# Nanobody design against a bacterial DUF2442 protein

The target is a bacterial DUF2442 domain-containing protein, or possibly one domain of it, and the binder is a 122-residue nanobody. All structures and outcomes here come from a structural model: plausible predictions, not measurements.

Target sequence: MLPRVSHILANDDYTIKITFSNNEKKVYDCTKILKIEIFNELQDINYFKQARVKDGTIVWPHEQDICPDTLYLDAKEI

Starting design: QVQLQESGGGLVQAGGSLRLSCAVSGSTLSISVMGWYRQAPGKQREFVASILSNGITFYRDSVKGRFTISRDNAKNTVYLQMNSLKPEDTAVYYCNANLRGEDEYAESPAYWGQGTQVTVSS

Predicted starting complex, target first:
Amino acid sequence: MLPRVSHILANDDYTIKITFSNNEKKVYDCTKILKIEIFNELQDINYFKQARVKDGTIVWPHEQDICPDTLYLDAKEI
Amino acid sequence: QVQLQESGGGLVQAGGSLRLSCAVSGSTLSISVMGWYRQAPGKQREFVASILSNGITFYRDSVKGRFTISRDNAKNTVYLQMNSLKPEDTAVYYCNANLRGEDEYAESPAYWGQGTQVTVSS
């Protein structure tokens, strides 16, 4: 089973620093997904920064989420 | 002290154009995202456009193709060129700047201008 999200910091450049359950730290770049219709609201940086951890992944207030395996596989090591 | 100063608002006929400017002063931190928001009477403030320091832009769907955001990093100034204006674009327009945080673990400070009125008559 791939590691799950345990802690995040949403940065001011549409990136998210993620600490995973195995203590790895990676950065996920959201700029490429912001053009996808279900993520359009994230283009507002002040809304984007309201990201939180829920159920081992990242969730926004209007229930947008990202597959936790996608976060682990696609995020870049620090 | 960080200050944002908007200018360029006013009254314009439908179909017309305006160019908004916002200068950021007093910052010792680099500015990562600059943007424009608007608020019509009785409505929530809404996102209009943003631009990253690397030039990537995002637009609210209803303004795409009519509005263009740009920035001059040497002047710490963001612009919003508004073409083909419609009465529904009438609002107070606010400049927003998100400064790069001191380290990768700190939330970035965000700053807002006082707003500039845009009124589009039919």
């Amino acid at each position: 089973m791939l590691p799950r999200v345990s802690h995040i910091l949403a940065n001011d450049d549409y990136t998210i620093k993620i600490t995973f359950s195995n203590n790895e730290k990676k950065v996920y770049d959201c700029t490429k997904i912001l053009k996808i219709e279900i993520f359009n609201e994230l283009q507002d940086i002040n809304y984007f920064k309201q990201a939180r951890v829920k159920d081992g992944t990242i969730v926004w207030p209007h229930e947008q989420d990202i597959c936790p395996d996608t976060l682990y596989l696609d995020a870049k090591e620090i | 002290q960080v200050q944002l100063q908007e200018s360029g608002g006013g009254l314009v006929q439908a179909g017309g154009s305006l160019r908004l400017s916002c200068a950021v002063s007093g910052s010792t931190l680099s500015i990562s995202v600059m943007g424009w928001y608007r608020q019509a009477p009785g409505k929530q403030r809404e996102f209009v456009a943003s631009i990253l320091s690397n030039g990537i832009t995002f637009y609210r769907d209803s303004v795409k193709g009519r509005f263009t955001i740009s920035r001059d990093n040497a002047k710490n100034t963001v612009y919003l060129q508004m073409n083909s204006l419609k009465p529904e674009d009438t609002a107070v327009y606010y400049c927003n700047a998100n400064l790069r945080g001191e380290d990768e673990y700190a939330e970035s400070p965000a700053y807002w201008g006082q707003g500039t009125q845009v009124t589009v008559s039919s």

Numbering runs sequentially along each chain and follows no antibody scheme. The starting design uses all three CDRs and part of its framework. Binder S32 and S108 hydrogen-bond to target loop residue D12, while binder S50, L52 and F58 gather around Y14, on a target strand. Framework Y37 and F47 meet target Q43, D44 and N46, and CDR3 reaches target I45, N46, K49 and K17.

Each variant is compared with the parent, the best design so far. All substitutions are in the binder.

## Around target Y14 and D12

F58->N with N96->L is expected to give a much weaker binder. In the parent, F58 rests against target Y14, L34, K35 and Q43, and N96 hydrogen-bonds to target N46. The variant has no reliable pose. It gives up both a nonpolar surface and a polar partner, and either loss could be responsible.

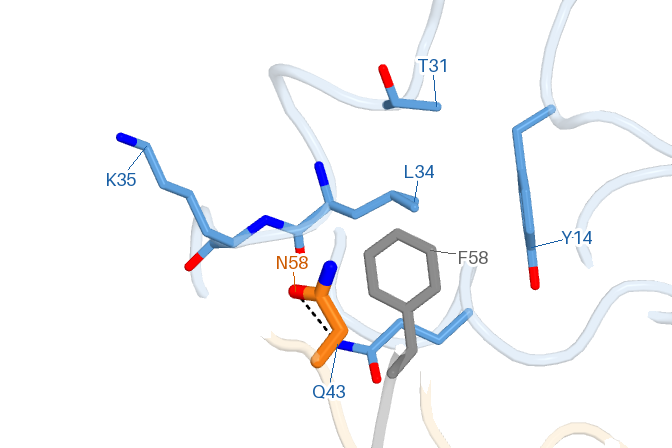
F58->N near target Y14, L34, K35 and Q43, with the old side chain gray, the new one orange and target residues blue. The close-ups each come from a single predicted structure, whose polar contacts are dashed; a bond that most other predictions lack is treated as absent in the text.

S32->K with A110->E comes out far behind in the prediction. S32 hydrogen-bonds to target D12, including its backbone, while A110 only grazes target N46 and K49. Both new charges look complementary, yet the model cannot place the binder with confidence, perhaps because the longer side chains lack room.

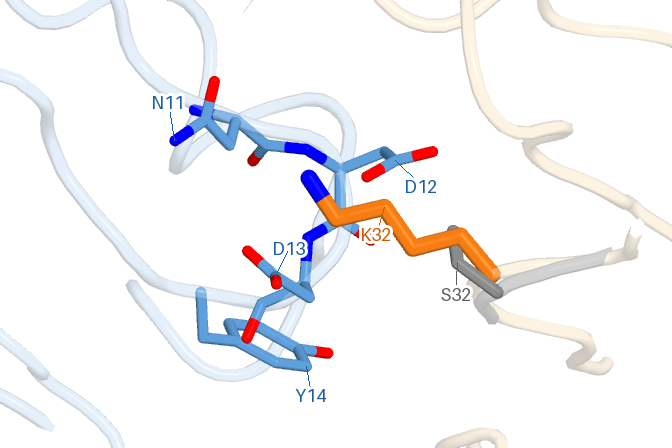
S32->K overlaid on the parent's pose, near target N11, D12, D13 and Y14.

F58->L with N98->L is expected to make a much stronger binder. L58 keeps target Y14, L34 and Q43 but releases K35. L98 trades the asparagine's hydrogen bond to target K49 for close contact with that residue, and still touches target I45, a natural partner for leucine. Binder V33 shifts from target Y14 toward D12, binder L52 reaches target D13, and the hydrogen bonds from S50 to target Y14 and from S32 to the D12 backbone disappear. This variant becomes the parent.

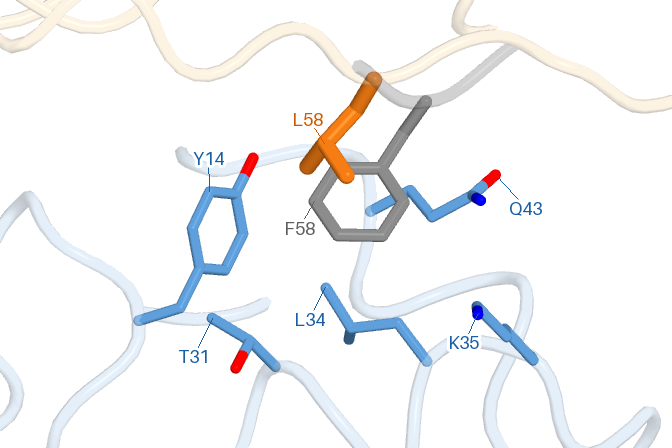
F58->L near target Y14, L34, K35 and Q43.

L58->P with L98->F is predicted to be damaging. P58 loses target L34, while F98 spreads beyond target I45 and K49 to D12 and N46. Proline may distort the backbone, or the nonpolar ring may suit its polar neighbors poorly.

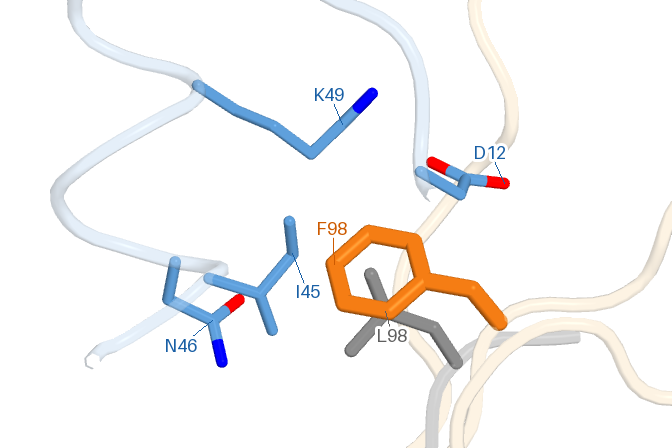
L98->F among target D12, I45, N46 and K49.

L52->R with L98->N is expected to hurt badly, and no dependable pose remains. Arginine replaces a leucine lying against target D13 and Y14, and asparagine returns beside target I45 and K49. Losing nonpolar contact at either site could explain this.

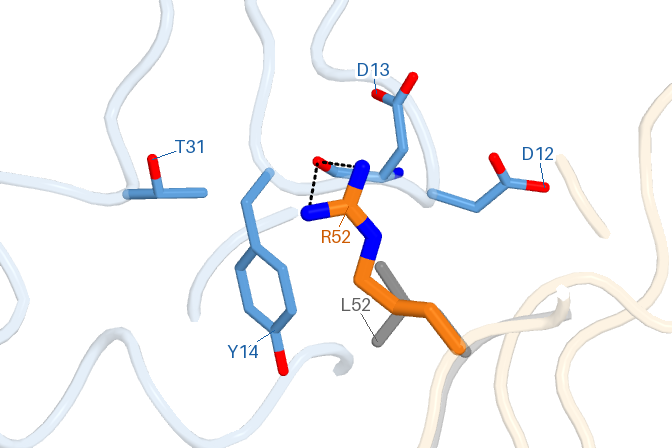
L52->R near target D12, D13, Y14 and T31.

S50->D with E104->D also falls far behind in the prediction. In this parent, S50 only brushes target Y14 and Q43, and E104 brushes target L9. The binder's placement becomes uncertain, possibly because a carboxylate at 50 is costly to shield from water.

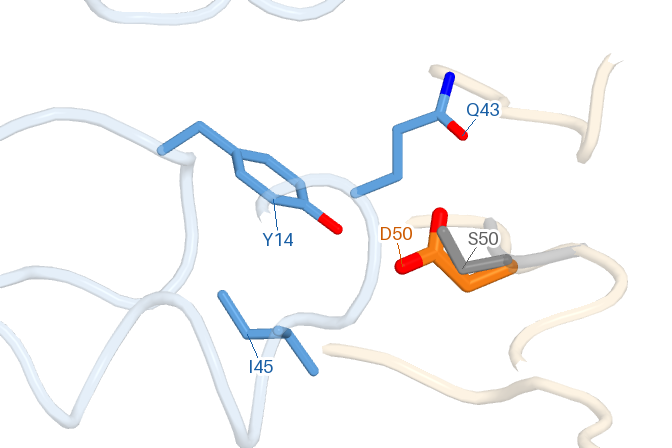
S50->D overlaid on the parent's pose, near target Y14, Q43 and I45.

## CDR3 and CDR2 side chains

L98->H is predicted to be tolerated, with no clear change. Histidine keeps target I45 and K49, reaches D12 and hydrogen-bonds to N46 and K49. The backbone of binder S108 also bonds to target K49. The new bonds may only repay the cost of burying a polar ring, and L98 stays.

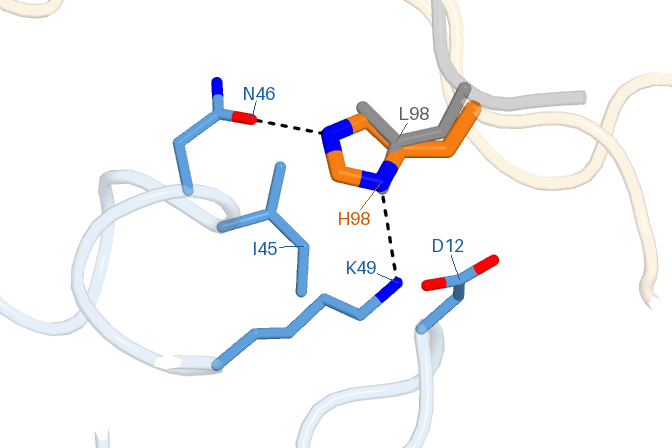
L98->H among target D12, I45, N46 and K49.

L58->F comes out level in the prediction. Both residues cover target Y14, L34 and Q43, although binder L52 loses target D13 in the variant. Since restoring phenylalanine costs little, the earlier large gain probably came from N98->L. The parent keeps L58.

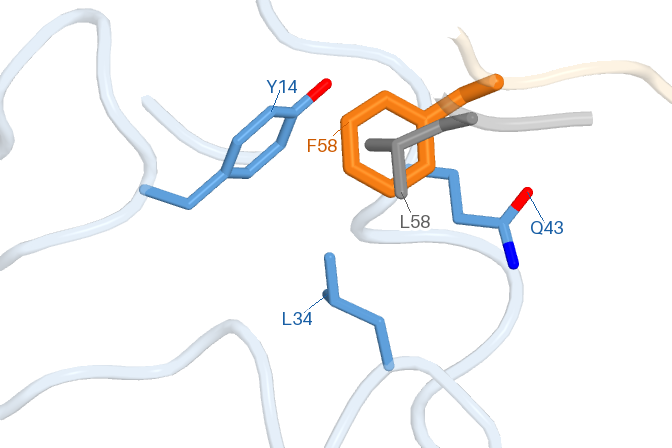
L58->F against target Y14, L34 and Q43.

S53->T with E104->D is expected to give a weaker binder. Neither residue at 53 touches the target consistently, and the shorter D104 loses a faint contact with target L9, which hardly explains the decline. The pose survives D104 here, casting suspicion on S50->D in the earlier pair.

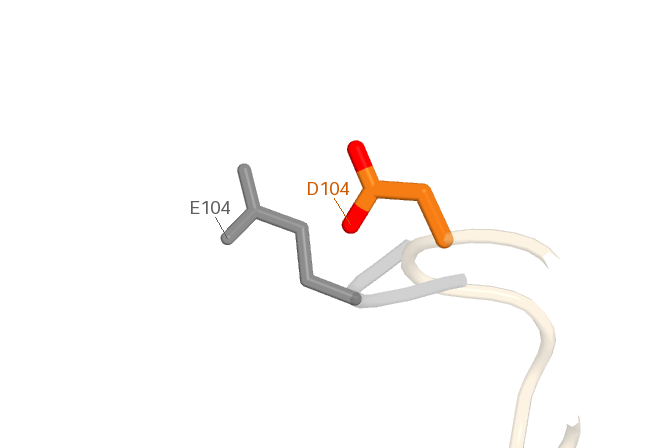
E104->D, with no target residue close enough to be drawn.

L52->Y with Y105->L is predicted to be severely damaging, leaving the pose unresolved. L52 sits against target D13 and Y14, whereas Y105 merely skims target L9 and K17. Crowding at 52 is plausible, but the two effects cannot be separated.

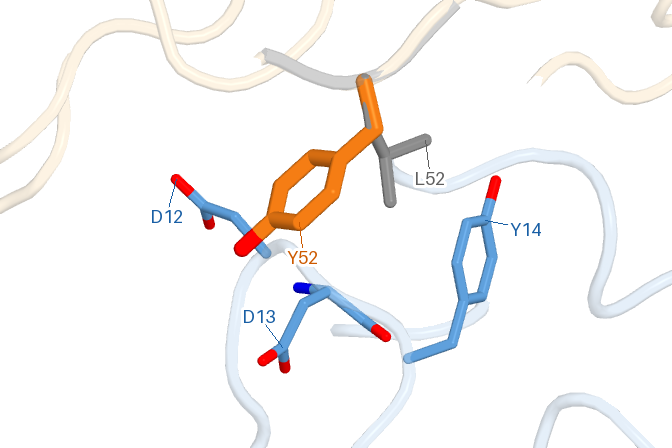
L52->Y overlaid on the parent's pose, near target D12, D13 and Y14.

## The D12 loop and the Y14 surface

S108->N comes out behind in the prediction. Asparagine retains the serine's hydrogen bond to target D12 and lies more closely against it, so the contacts do not account for the setback.

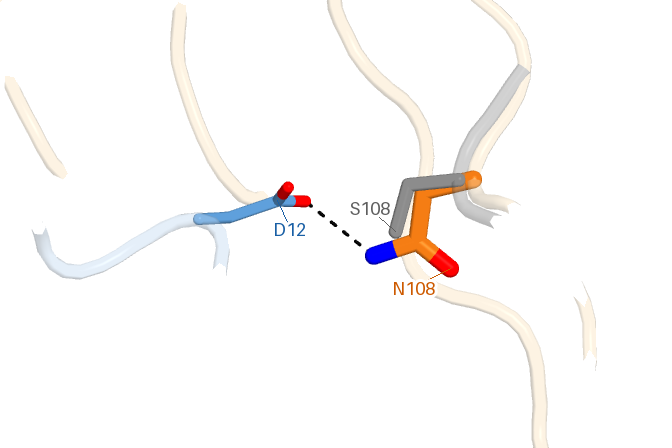
S108->N beside target D12.

V33->Y with S108->G is expected to yield a far weaker binder, with no settled pose. V33 fits against target D12 and I45, where tyrosine may be too large. Glycine, meanwhile, removes the hydroxyl available to target D12 and may loosen CDR3.

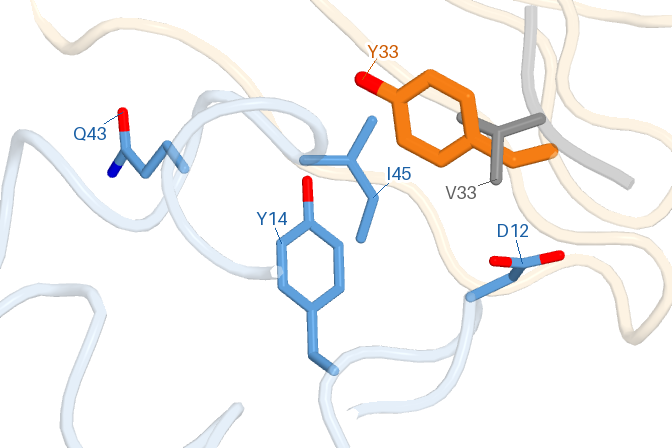
V33->Y near target D12, Y14, Q43 and I45.

S32->K with L52->I drops far behind in the prediction, and the model finds no convincing arrangement. Lysine again displaces the serine bonded to target D12, while isoleucine changes the branching beside target D13 and Y14. K32 is suspect after two such results, though it is never tested alone.

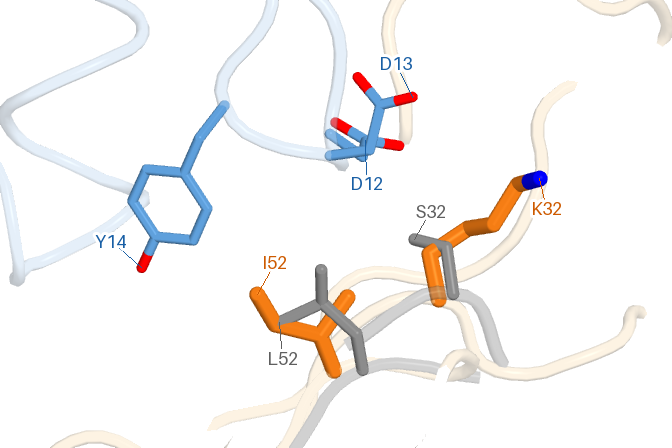
L52->I and S32->K near target D12, D13 and Y14.

L58->Q with N96->I is predicted to hurt greatly, again without a trustworthy pose. Like the first variant, it puts an amide against target Y14 and L34 and removes the hydrogen-bonding partner of target N46. Either change, or both, may mismatch the local polarity.

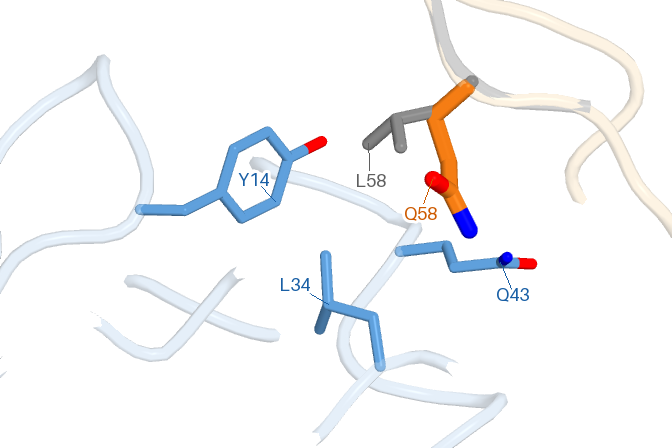
L58->Q overlaid on the parent's pose, near target Y14, L34 and Q43.

S32->Y alone is expected to make a much weaker binder, which the model cannot dock reliably. Tyrosine still offers a hydroxyl, but much farther from the backbone. This suggests that the contact with target D12 needs a short side chain, consistent with the lysine results.

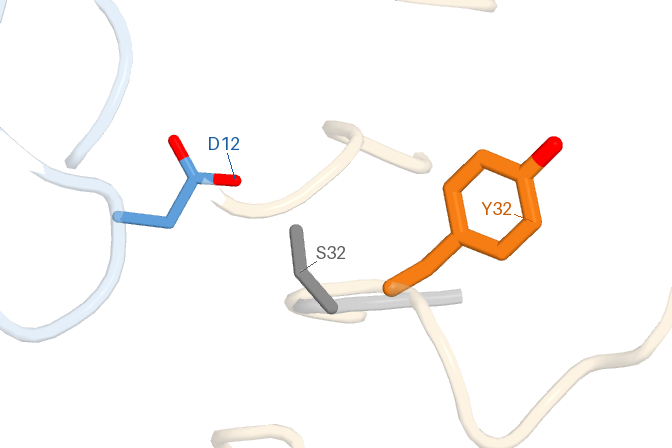
S32->Y overlaid on the parent's pose, beside target D12.

## CDR3 along the N46 and K49 helix

A110->R is predicted to be highly damaging. Alanine only grazes target N46, yet arginine leaves the pose undefined. It may be too bulky here, and its charge may also conflict with nearby target K49.

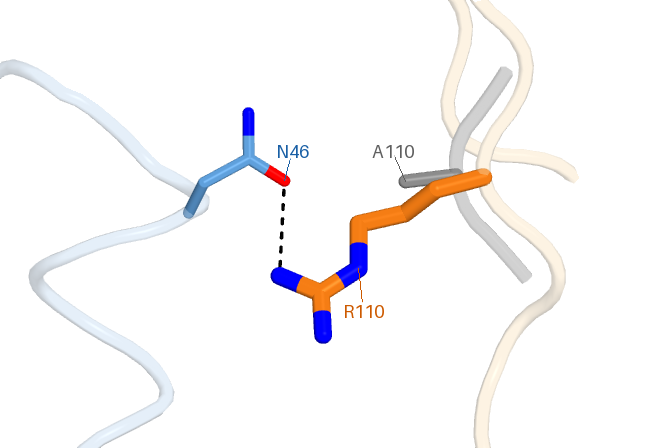
A110->R beside target N46.

L98->H with S108->N comes out ahead in the prediction. H98 keeps the leucine's contacts with target I45 and K49 and hydrogen-bonds to D12, N46 and K49. N108 holds target D12 and adds a backbone bond to K49. Binder E107 now meets target K49, and the backbone of binder E104 bonds to target K17. Separately, these substitutions were neutral and unfavorable, so they appear to cooperate, perhaps by settling CDR3 around their shared partners. Both pass into the new parent.

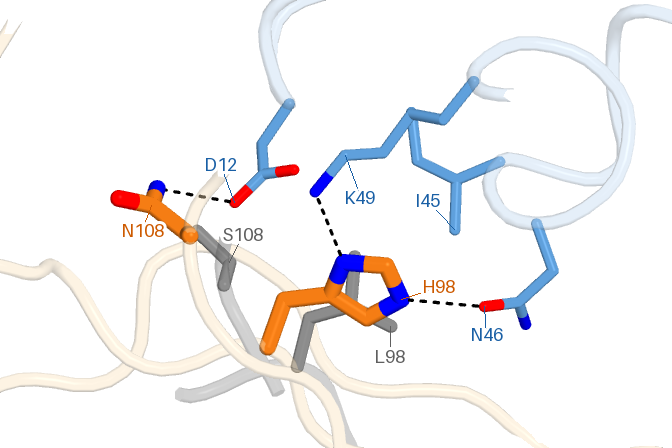
L98->H and S108->N around target D12, I45, N46 and K49.

A110->S is expected to help. Serine touches target N46 as lightly as alanine does, and binder H98 actually loses its hold on target K49, so the contacts leave the gain unexplained. A small polar residue may simply suit this edge. The variant becomes the parent.

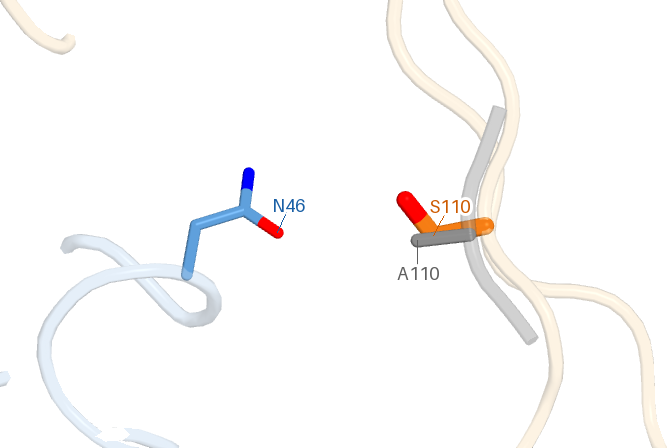
A110->S beside target N46.

H98->D with Y105->L is expected to give a far weaker binder, with no credible pose. H98 bonds to target D12 and N46 and rests on I45, whereas aspartate would face D12 with a like charge. Y105 only skims target L9 and K17, but L105 appeared in an earlier steep decline and may contribute.

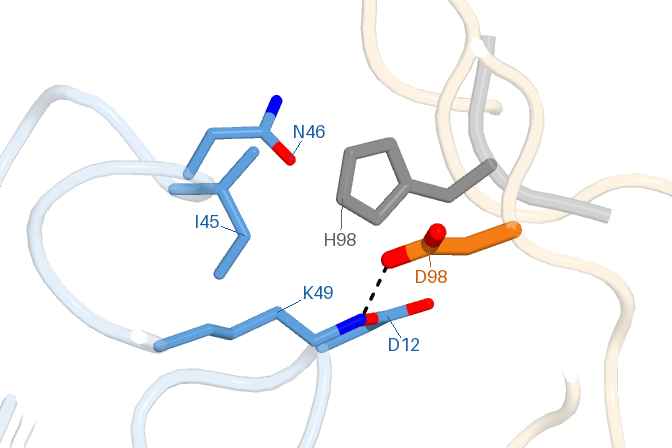
H98->D among target D12, I45, N46 and K49.

## What the target favors

The best design carries F58->L, N98->H, S108->N and A110->S. It has a confidently modeled interface and is expected to be a much stronger binder than the starting design.

Final design: QVQLQESGGGLVQAGGSLRLSCAVSGSTLSISVMGWYRQAPGKQREFVASILSNGITLYRDSVKGRFTISRDNAKNTVYLQMNSLKPEDTAVYYCNAHLRGEDEYAENPSYWGQGTQVTVSS

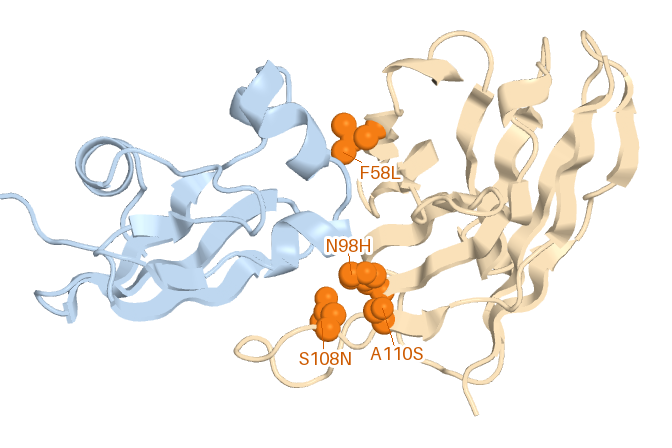
The final complex, with the target pale blue, the binder pale orange and side chains that differ from the start as orange spheres.

The predictions favor neutral hydrogen-bonding side chains around target D12: a short serine at binder 32, and histidine at 98 together with asparagine at 108. Position 98 must also suit target I45. Leucine and histidine both serve, but N108 is favorable only alongside histidine.

Around target Y14, the predictions favor nonpolar cover, with leucine at binder 52 and leucine or phenylalanine at 58. Binder V33 fits against target D12 and I45, and binder N96 hydrogen-bonds to target N46. Framework Y37 and F47 hold the target's Q43 to N46 stretch in both the starting and final designs, though neither is varied. Position 110 does best with a small residue, preferably serine.

The clearest things to avoid are bulk at binder 32 and 110, and N108 without H98. Paired substitutions also argue, less firmly, against aspartate at 50 or 98, amides or proline at 58, nonpolar residues at 96, tyrosine at 33 and replacing L52. Neither an apparently complementary charge nor a larger set of contacts is enough to secure a better prediction.